Researcher: The surface this antibody Fv covers is a largely hydrophobic patch of helices and loops, with an aspartate and a serine alongside, on a carrier domain-containing protein from Alteromonadaceae.

The target sequence is MEYNQQLKNVLSEILNIDTSNFMHSTKLLGELSELDSMSIVLLLIEIEKRFSLEIDIADLEAKHFETFGNLASFIKNPLTV

The starting binder is VH: QVQLQESGPGLVAPSQSLSITCTVSGFSLTTSFVNWVRQPPGKGLEWLGMITSGGSTLYNSALKSRLSISKDNSKSQVFLKMNSLHTDDTARYYCARYDGNKIDYWGQGTTVTVSS VL: DIVLTQSPASLSASVGETVTITCRASGNTMDFIAWYQQKQGKSPQLLVYYANKLADGVPSRFSGSGSGTQYSLKINSLQPDDFGSYYCQHQLFTSTFGGGTKLEIK

Co-folded model of the target and the binder:
């Protein structure tokens, strides 16, 4: 709840969309037109800030952005932890 | 129509600081990012950093300790500062708009020569 | 940081030929790869973004392809105006450019 709800809030704020109905299976990259390279930069900056993470770009893969569930799992268990 | 224009000092001595202003028109600094890129004479392009629409900054890791990017949204200006100049910092310096998935508009660039 | 290795460093070709320039990344780019043309003394101009999207006003004889860590720019039916340097670029958190390819027309 805490991580998933925070992530929904960040996505909603950065992308200016309603994320209240996002589920683990909700598709993101390639399906959500608001998610482009510019918005990914803004999103990752906000994720680092709100979740107190340091994201190594070498650990990022397209699969992390395929679904809301994948992104949520990445935030909970970043490879750099 | 989107335009960016760099204005810099031309000639600067080693160990001094470089300040370049990028003045933009035809778009808002609150909705687009601006990148800084340089090109030494006869060499390739080197990304220096960028400032986001929200004012966050990201820098080339090799240069981060010497770089500072800032902006004034109301004046439509982006600023690049580089400290502790060497002769290797001689280059043409560009600002460019980053919007969506692309860097689509570039300034004409301004040449900075670092020489004693 | 992602390193982009661009090849070849220089290339000579005749008008009407098809040429391909490659860009290899040291890690997954998520297809955030762009290609630029730079004519001598001019600013870079965007040709392709997001690996395969053609920028506005760019002739369709230019095309980008690739995924993961391997990307290519293809120029069909080379014209005299295509002379210059070509750069690939990856942009996500930070950015890097390839070392460039100088294209000379015979």

Modeller: Every structure and outcome here is computed from modelled interfaces, not measured. Numbering is sequential along each chain, and binder residues are marked heavy or light. Initially, heavy F33 lies against target M38, V41 and L42, heavy CDR-H3 hydrogen-bonds to target S37, and light L92 and F93 cover the area around target I57.

Researcher: Heavy S53 grazes target L42, and light Y50 grazes target L29. In your opinion, do heavy S53G and light Y50R together push predicted affinity up or down?

Modeller: Far down, with no reliable pose. Glycine may loosen CDR-H2, or arginine may suit the leucine poorly, but the effects can't be separated.

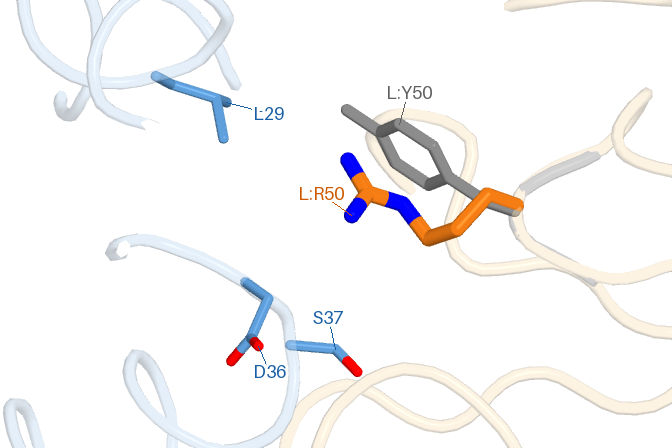
Light Y50R laid onto the parent pose near target L29, D36 and S37, with the old side chain gray, the new one orange and target residues blue. These views use one predicted model apiece and draw its polar contacts as dashes; the discussion ignores those that don't recur across predictions.

Researcher: Besides heavy F33 on its hydrophobic patch, there is light M30 on target E61, A62 and F65. Does heavy F33L with light M30W reduce predicted affinity?

Modeller: Yes, sharply, and the complex has no dependable arrangement. Leucine offers less surface than phenylalanine, while tryptophan is bulkier and stiffer than methionine. Either could spoil the fit.

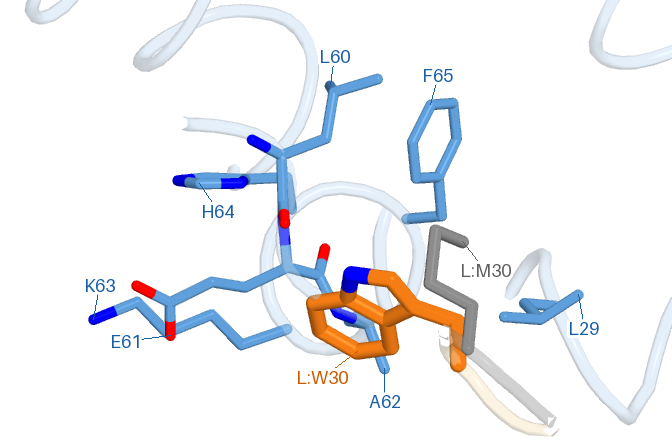
Light M30W laid onto the parent pose beside target L29, E61, A62 and F65.

Researcher: Heavy N101 rests against target D36 and hydrogen-bonds to the S37 backbone. Suppose someone swaps in heavy N101E. Is that an upgrade?

Modeller: No, a predicted downgrade. Glutamate only brushes target S37, and the hydrogen bond disappears. Light F32 also leaves target D36, though the light chain gains contacts elsewhere. The longer side chain probably misplaces its polar end.

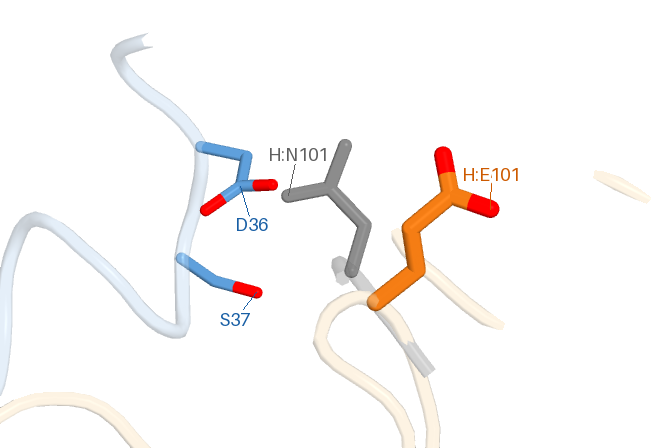
Heavy N101E beside target D36 and S37.

Researcher: Heavy Y98 contacts target S37 and M38 and hydrogen-bonds to S37. Is binding lost with heavy Y98F?

Modeller: No, it's predicted to be preserved. The ring keeps its packing. Its hydrogen bond goes, as does one between heavy G100 and target S37, but the light Q91 backbone now bonds to that serine. The hydroxyl seems dispensable. With no gain, the parent sequence stays.

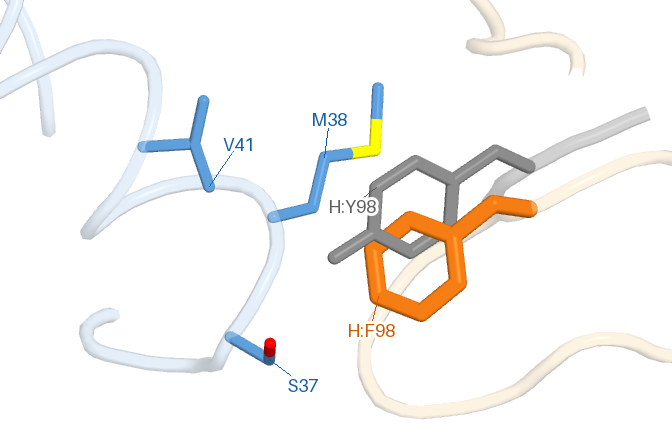
Heavy Y98F near target S37, M38 and V41.

Researcher: Heavy F33 sits on target M38, V41 and L42, and light L92 on target I40 and I57. Is a variant with heavy F33W and light L92F stronger than the parent sequence?

Modeller: No, it's predicted to be much weaker, with no trustworthy pose. Both edits enlarge residues already packed against the target, so crowding is plausible at either position.

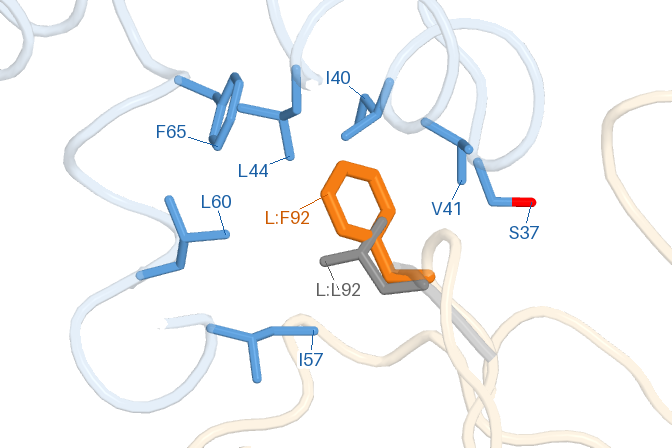
Light L92F laid onto the parent pose among target I40, L44, I57 and L60.

Researcher: Heavy L58 skims target V41, and the heavy G100 backbone hydrogen-bonds to target S37 and M38. Which way do heavy L58V and heavy G100A move predicted affinity?

Modeller: Neither direction, it seems. Alanine keeps the backbone bonds, suggesting there is room for a methyl group. The shorter valine makes no lasting contact, and some packing on target D36 and S37 fades. Neither edit is kept.

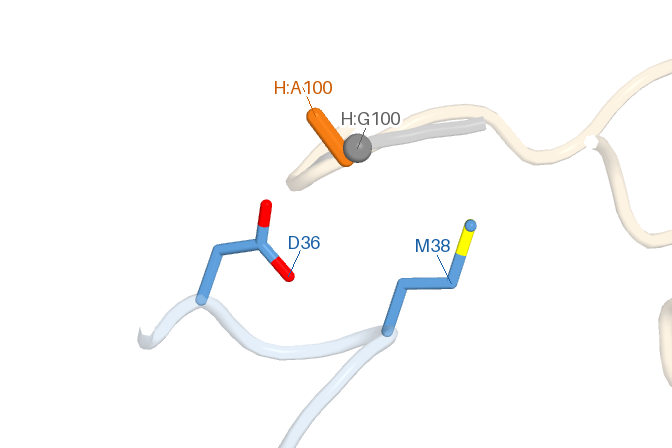
Heavy G100A near target D36 and M38.

Researcher: Heavy S32 is only just in contact with target M38. Does heavy S32N reduce affinity?

Modeller: Yes, the predicted drop is large, and no convincing pose emerges. So faint a contact doesn't explain that. Perhaps the larger side chain disturbs CDR-H1 and the neighbouring heavy F33.

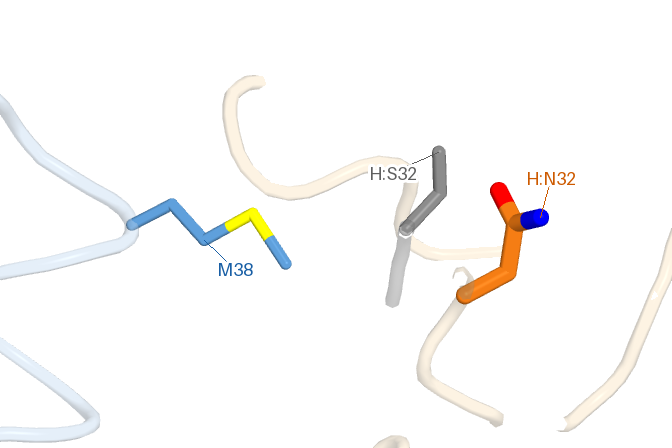
Heavy S32N near target M38.

Researcher: Take that serine by target M38 again, along with light L92 on target I40 and I57. Would heavy S32A with light L92I be an upgrade?

Modeller: No, the prediction is a downgrade. Alanine still grazes target M38, while isoleucine holds target I40 but loses I57. Branching nearer the backbone may shorten its reach, although the alanine could share the blame.

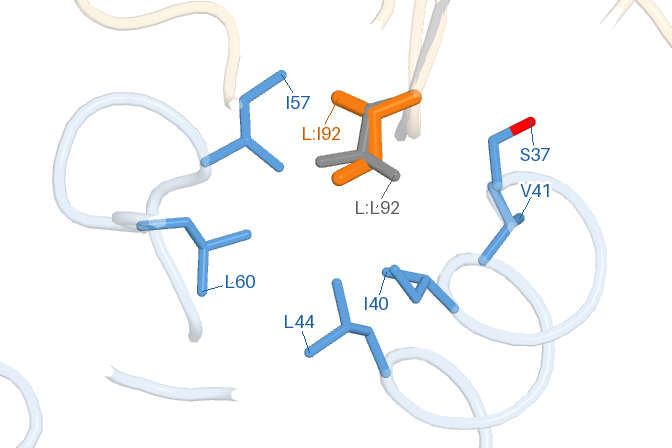
Light L92I among target I40, L44, I57 and L60.

Researcher: Heavy S56 lightly touches target I45, and light Q91 lightly touches target S37. Is binding lost with heavy S56D and light Q91N?

Modeller: No, predicted binding is gained. The aspartate packs against target I45 and forms a salt bridge with target K49. The asparagine stays at the fringe of target S37, heavy Y98 adds a bond to that serine's backbone, and light F32 leaves target D36. Charge pairing is an attractive explanation, but neither edit is isolated. Both enter the parent sequence.

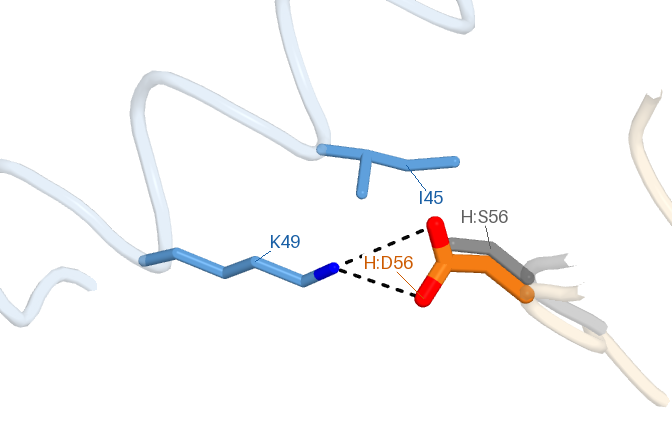
Heavy S56D beside target I45 and K49.

Researcher: Heavy N101 now lies against target D36 and bonds to both the backbone and side chain of S37. Is the heavy N101D variant stronger than this parent sequence?

Modeller: No, it's predicted to be equivalent, so asparagine stays. Aspartate keeps those hydrogen bonds despite placing a negative charge near target D36. Given the earlier glutamate result, length appears to matter more here than charge.

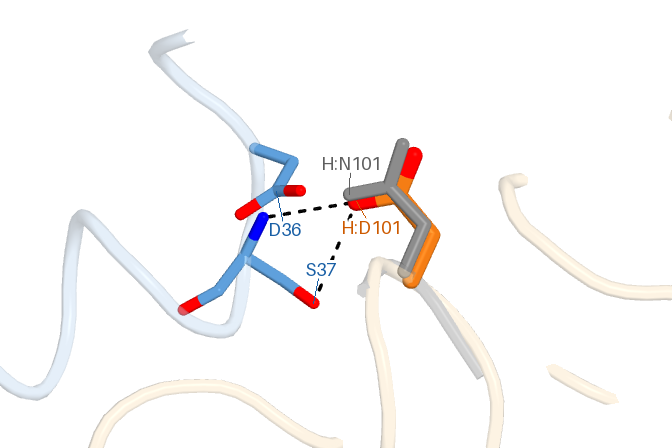
Heavy N101D beside target D36 and S37.

Researcher: Heavy T31 sits at the edge of target M38. Do you expect heavy T31S to push affinity up or down?

Modeller: Neither, by the prediction. Serine makes the same glancing contact, so the threonine methyl probably contributes little. The parent sequence is unchanged.

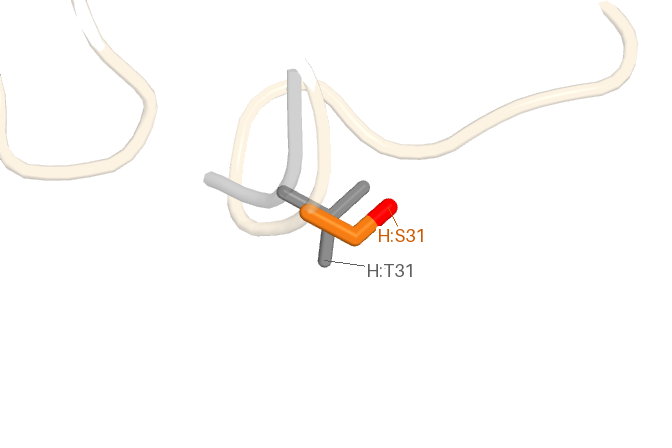
Heavy T31S, with no target residue close enough to be drawn.

Researcher: Light T94 brushes target I57. Does light T94K reduce predicted affinity?

Modeller: No, it leaves it about as is. Lysine finds no stable partner. Light D1 and I2 pick up contacts with target D56 and I57, respectively, while heavy M50 leaves target V41 and some hydrogen bonds to S37 lapse. These changes may cancel, and the edit isn't kept.

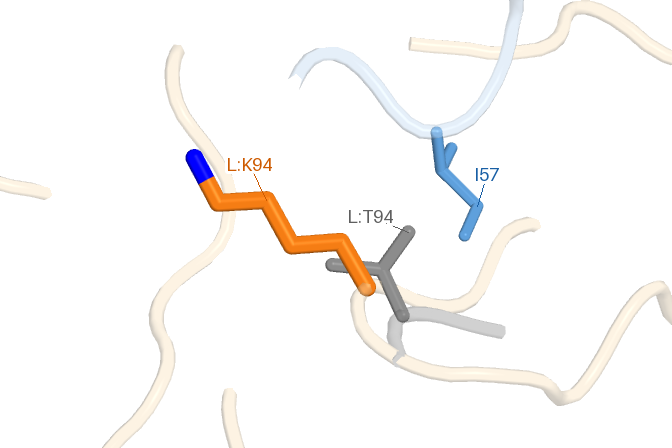
Light T94K near target I57.

Researcher: Heavy Y98 currently packs against target M38 and bonds to the backbone and side chain of S37. Suppose heavy Y98Q goes in. Is that an upgrade?

Modeller: Yes, a predicted upgrade, and it joins the parent sequence. Glutamine only grazes those residues, and the pose shifts. Heavy L58 settles onto target V41 and I57, and light M30 trades target E61 for L29, while heavy G100 loses its backbone bonds. Since phenylalanine made little difference, removing the ring may be what allows a better hydrophobic fit elsewhere.

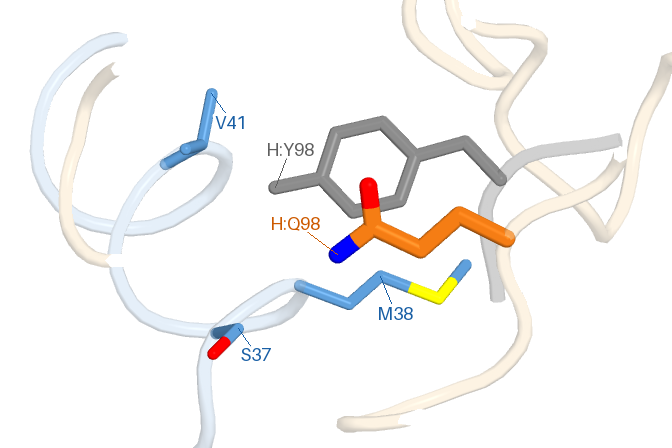
Heavy Y98Q near target S37, M38 and V41.

Researcher: Heavy T52 skims target V41, L42 and I45, and heavy N101 still holds target D36 and S37. Is binding lost with heavy T52Q and heavy N101R?

Modeller: Yes, predicted binding declines steeply, and no reliable pose remains. Arginine might seem a natural partner for target D36, but it may be too long to preserve the bonds to S37. Glutamine could equally crowd the hydrophobic helix.

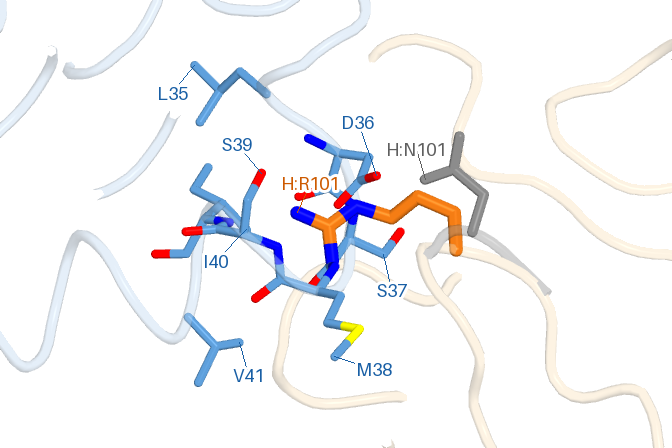
Heavy N101R laid onto the parent pose near target D36, S37 and M38.

Researcher: In the shifted pose, heavy G100 makes only faint contact with target D36, S37 and M38. Is the heavy G100Y variant stronger than the parent sequence?

Modeller: No, far weaker in the prediction. Tyrosine packs against target D36 alone. Alanine seemed tolerable in the earlier pose, so the likely problem is fitting a large ring into this part of the loop.

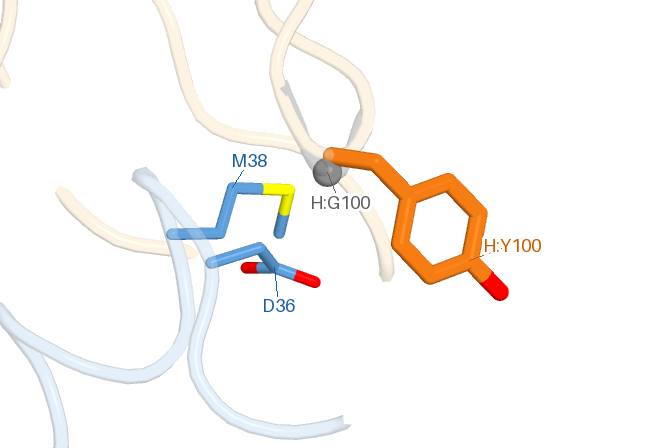
Heavy G100Y near target D36 and M38.

Researcher: Heavy D56 now just packs against target I45, while heavy N101 lies on target D36 and bonds to S37. Where do heavy D56E and heavy N101G take predicted affinity?

Modeller: Far down. Glutamate keeps the target I45 contact, but glycine has no side chain to bond with S37. Light N91 also loses its backbone bond to that serine, and hydrophobic contacts rearrange. Losing this polar anchor is a plausible cause, though the glutamate can't be cleared.

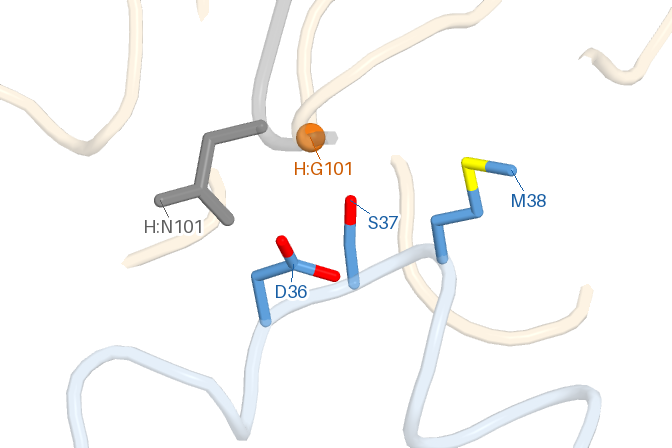
Heavy N101G near target D36, S37 and M38.

Researcher: Which design comes out best overall?

Modeller: The one carrying heavy S56D, heavy Y98Q and light Q91N. It is predicted to bind far better than the start, with a confidently modelled interface.

Its sequence is VH: QVQLQESGPGLVAPSQSLSITCTVSGFSLTTSFVNWVRQPPGKGLEWLGMITSGGDTLYNSALKSRLSISKDNSKSQVFLKMNSLHTDDTARYYCARQDGNKIDYWGQGTTVTVSS VL: DIVLTQSPASLSASVGETVTITCRASGNTMDFIAWYQQKQGKSPQLLVYYANKLADGVPSRFSGSGSGTQYSLKINSLQPDDFGSYYCQHNLFTSTFGGGTKLEIK

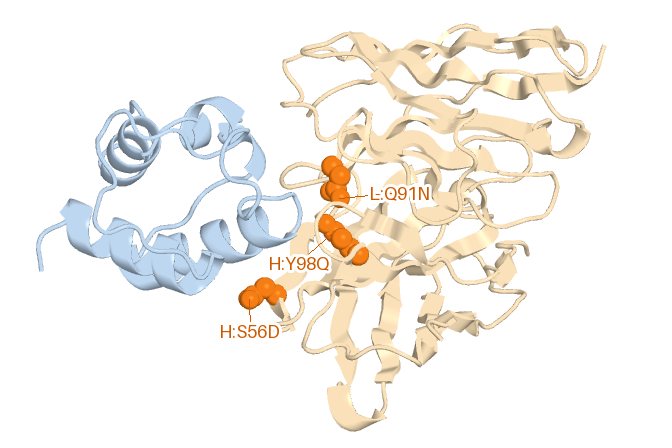
The final complex, with the target pale blue, the binder pale orange and side chains that differ from the start as orange spheres.

Researcher: What does this target want from a binder?

Modeller: The predictions favor broad hydrophobic cover with a compact polar anchor. Heavy F33, M50 and L58 cover target M38, V41, L42 and I57 between them. Light M30, F32, L92 and F93 spread across target L29, I40, L60, A62 and F65. Variants resizing heavy F33 or replacing light M30 or L92 fare poorly, though always with a second edit present.

The anchor is target S37, held by the light N91 backbone and a short hydrogen-bonding side chain at heavy 101, either asparagine or aspartate. Glutamine is favored over an aromatic ring at heavy 98. Aspartate suits heavy 56 beside target I45, although its salt bridge to K49 isn't retained in the final model.

The predictions argue against a long side chain or glycine at heavy 101, a bulky ring at heavy 100, and enlarging heavy S32, even though that serine hardly meets the target.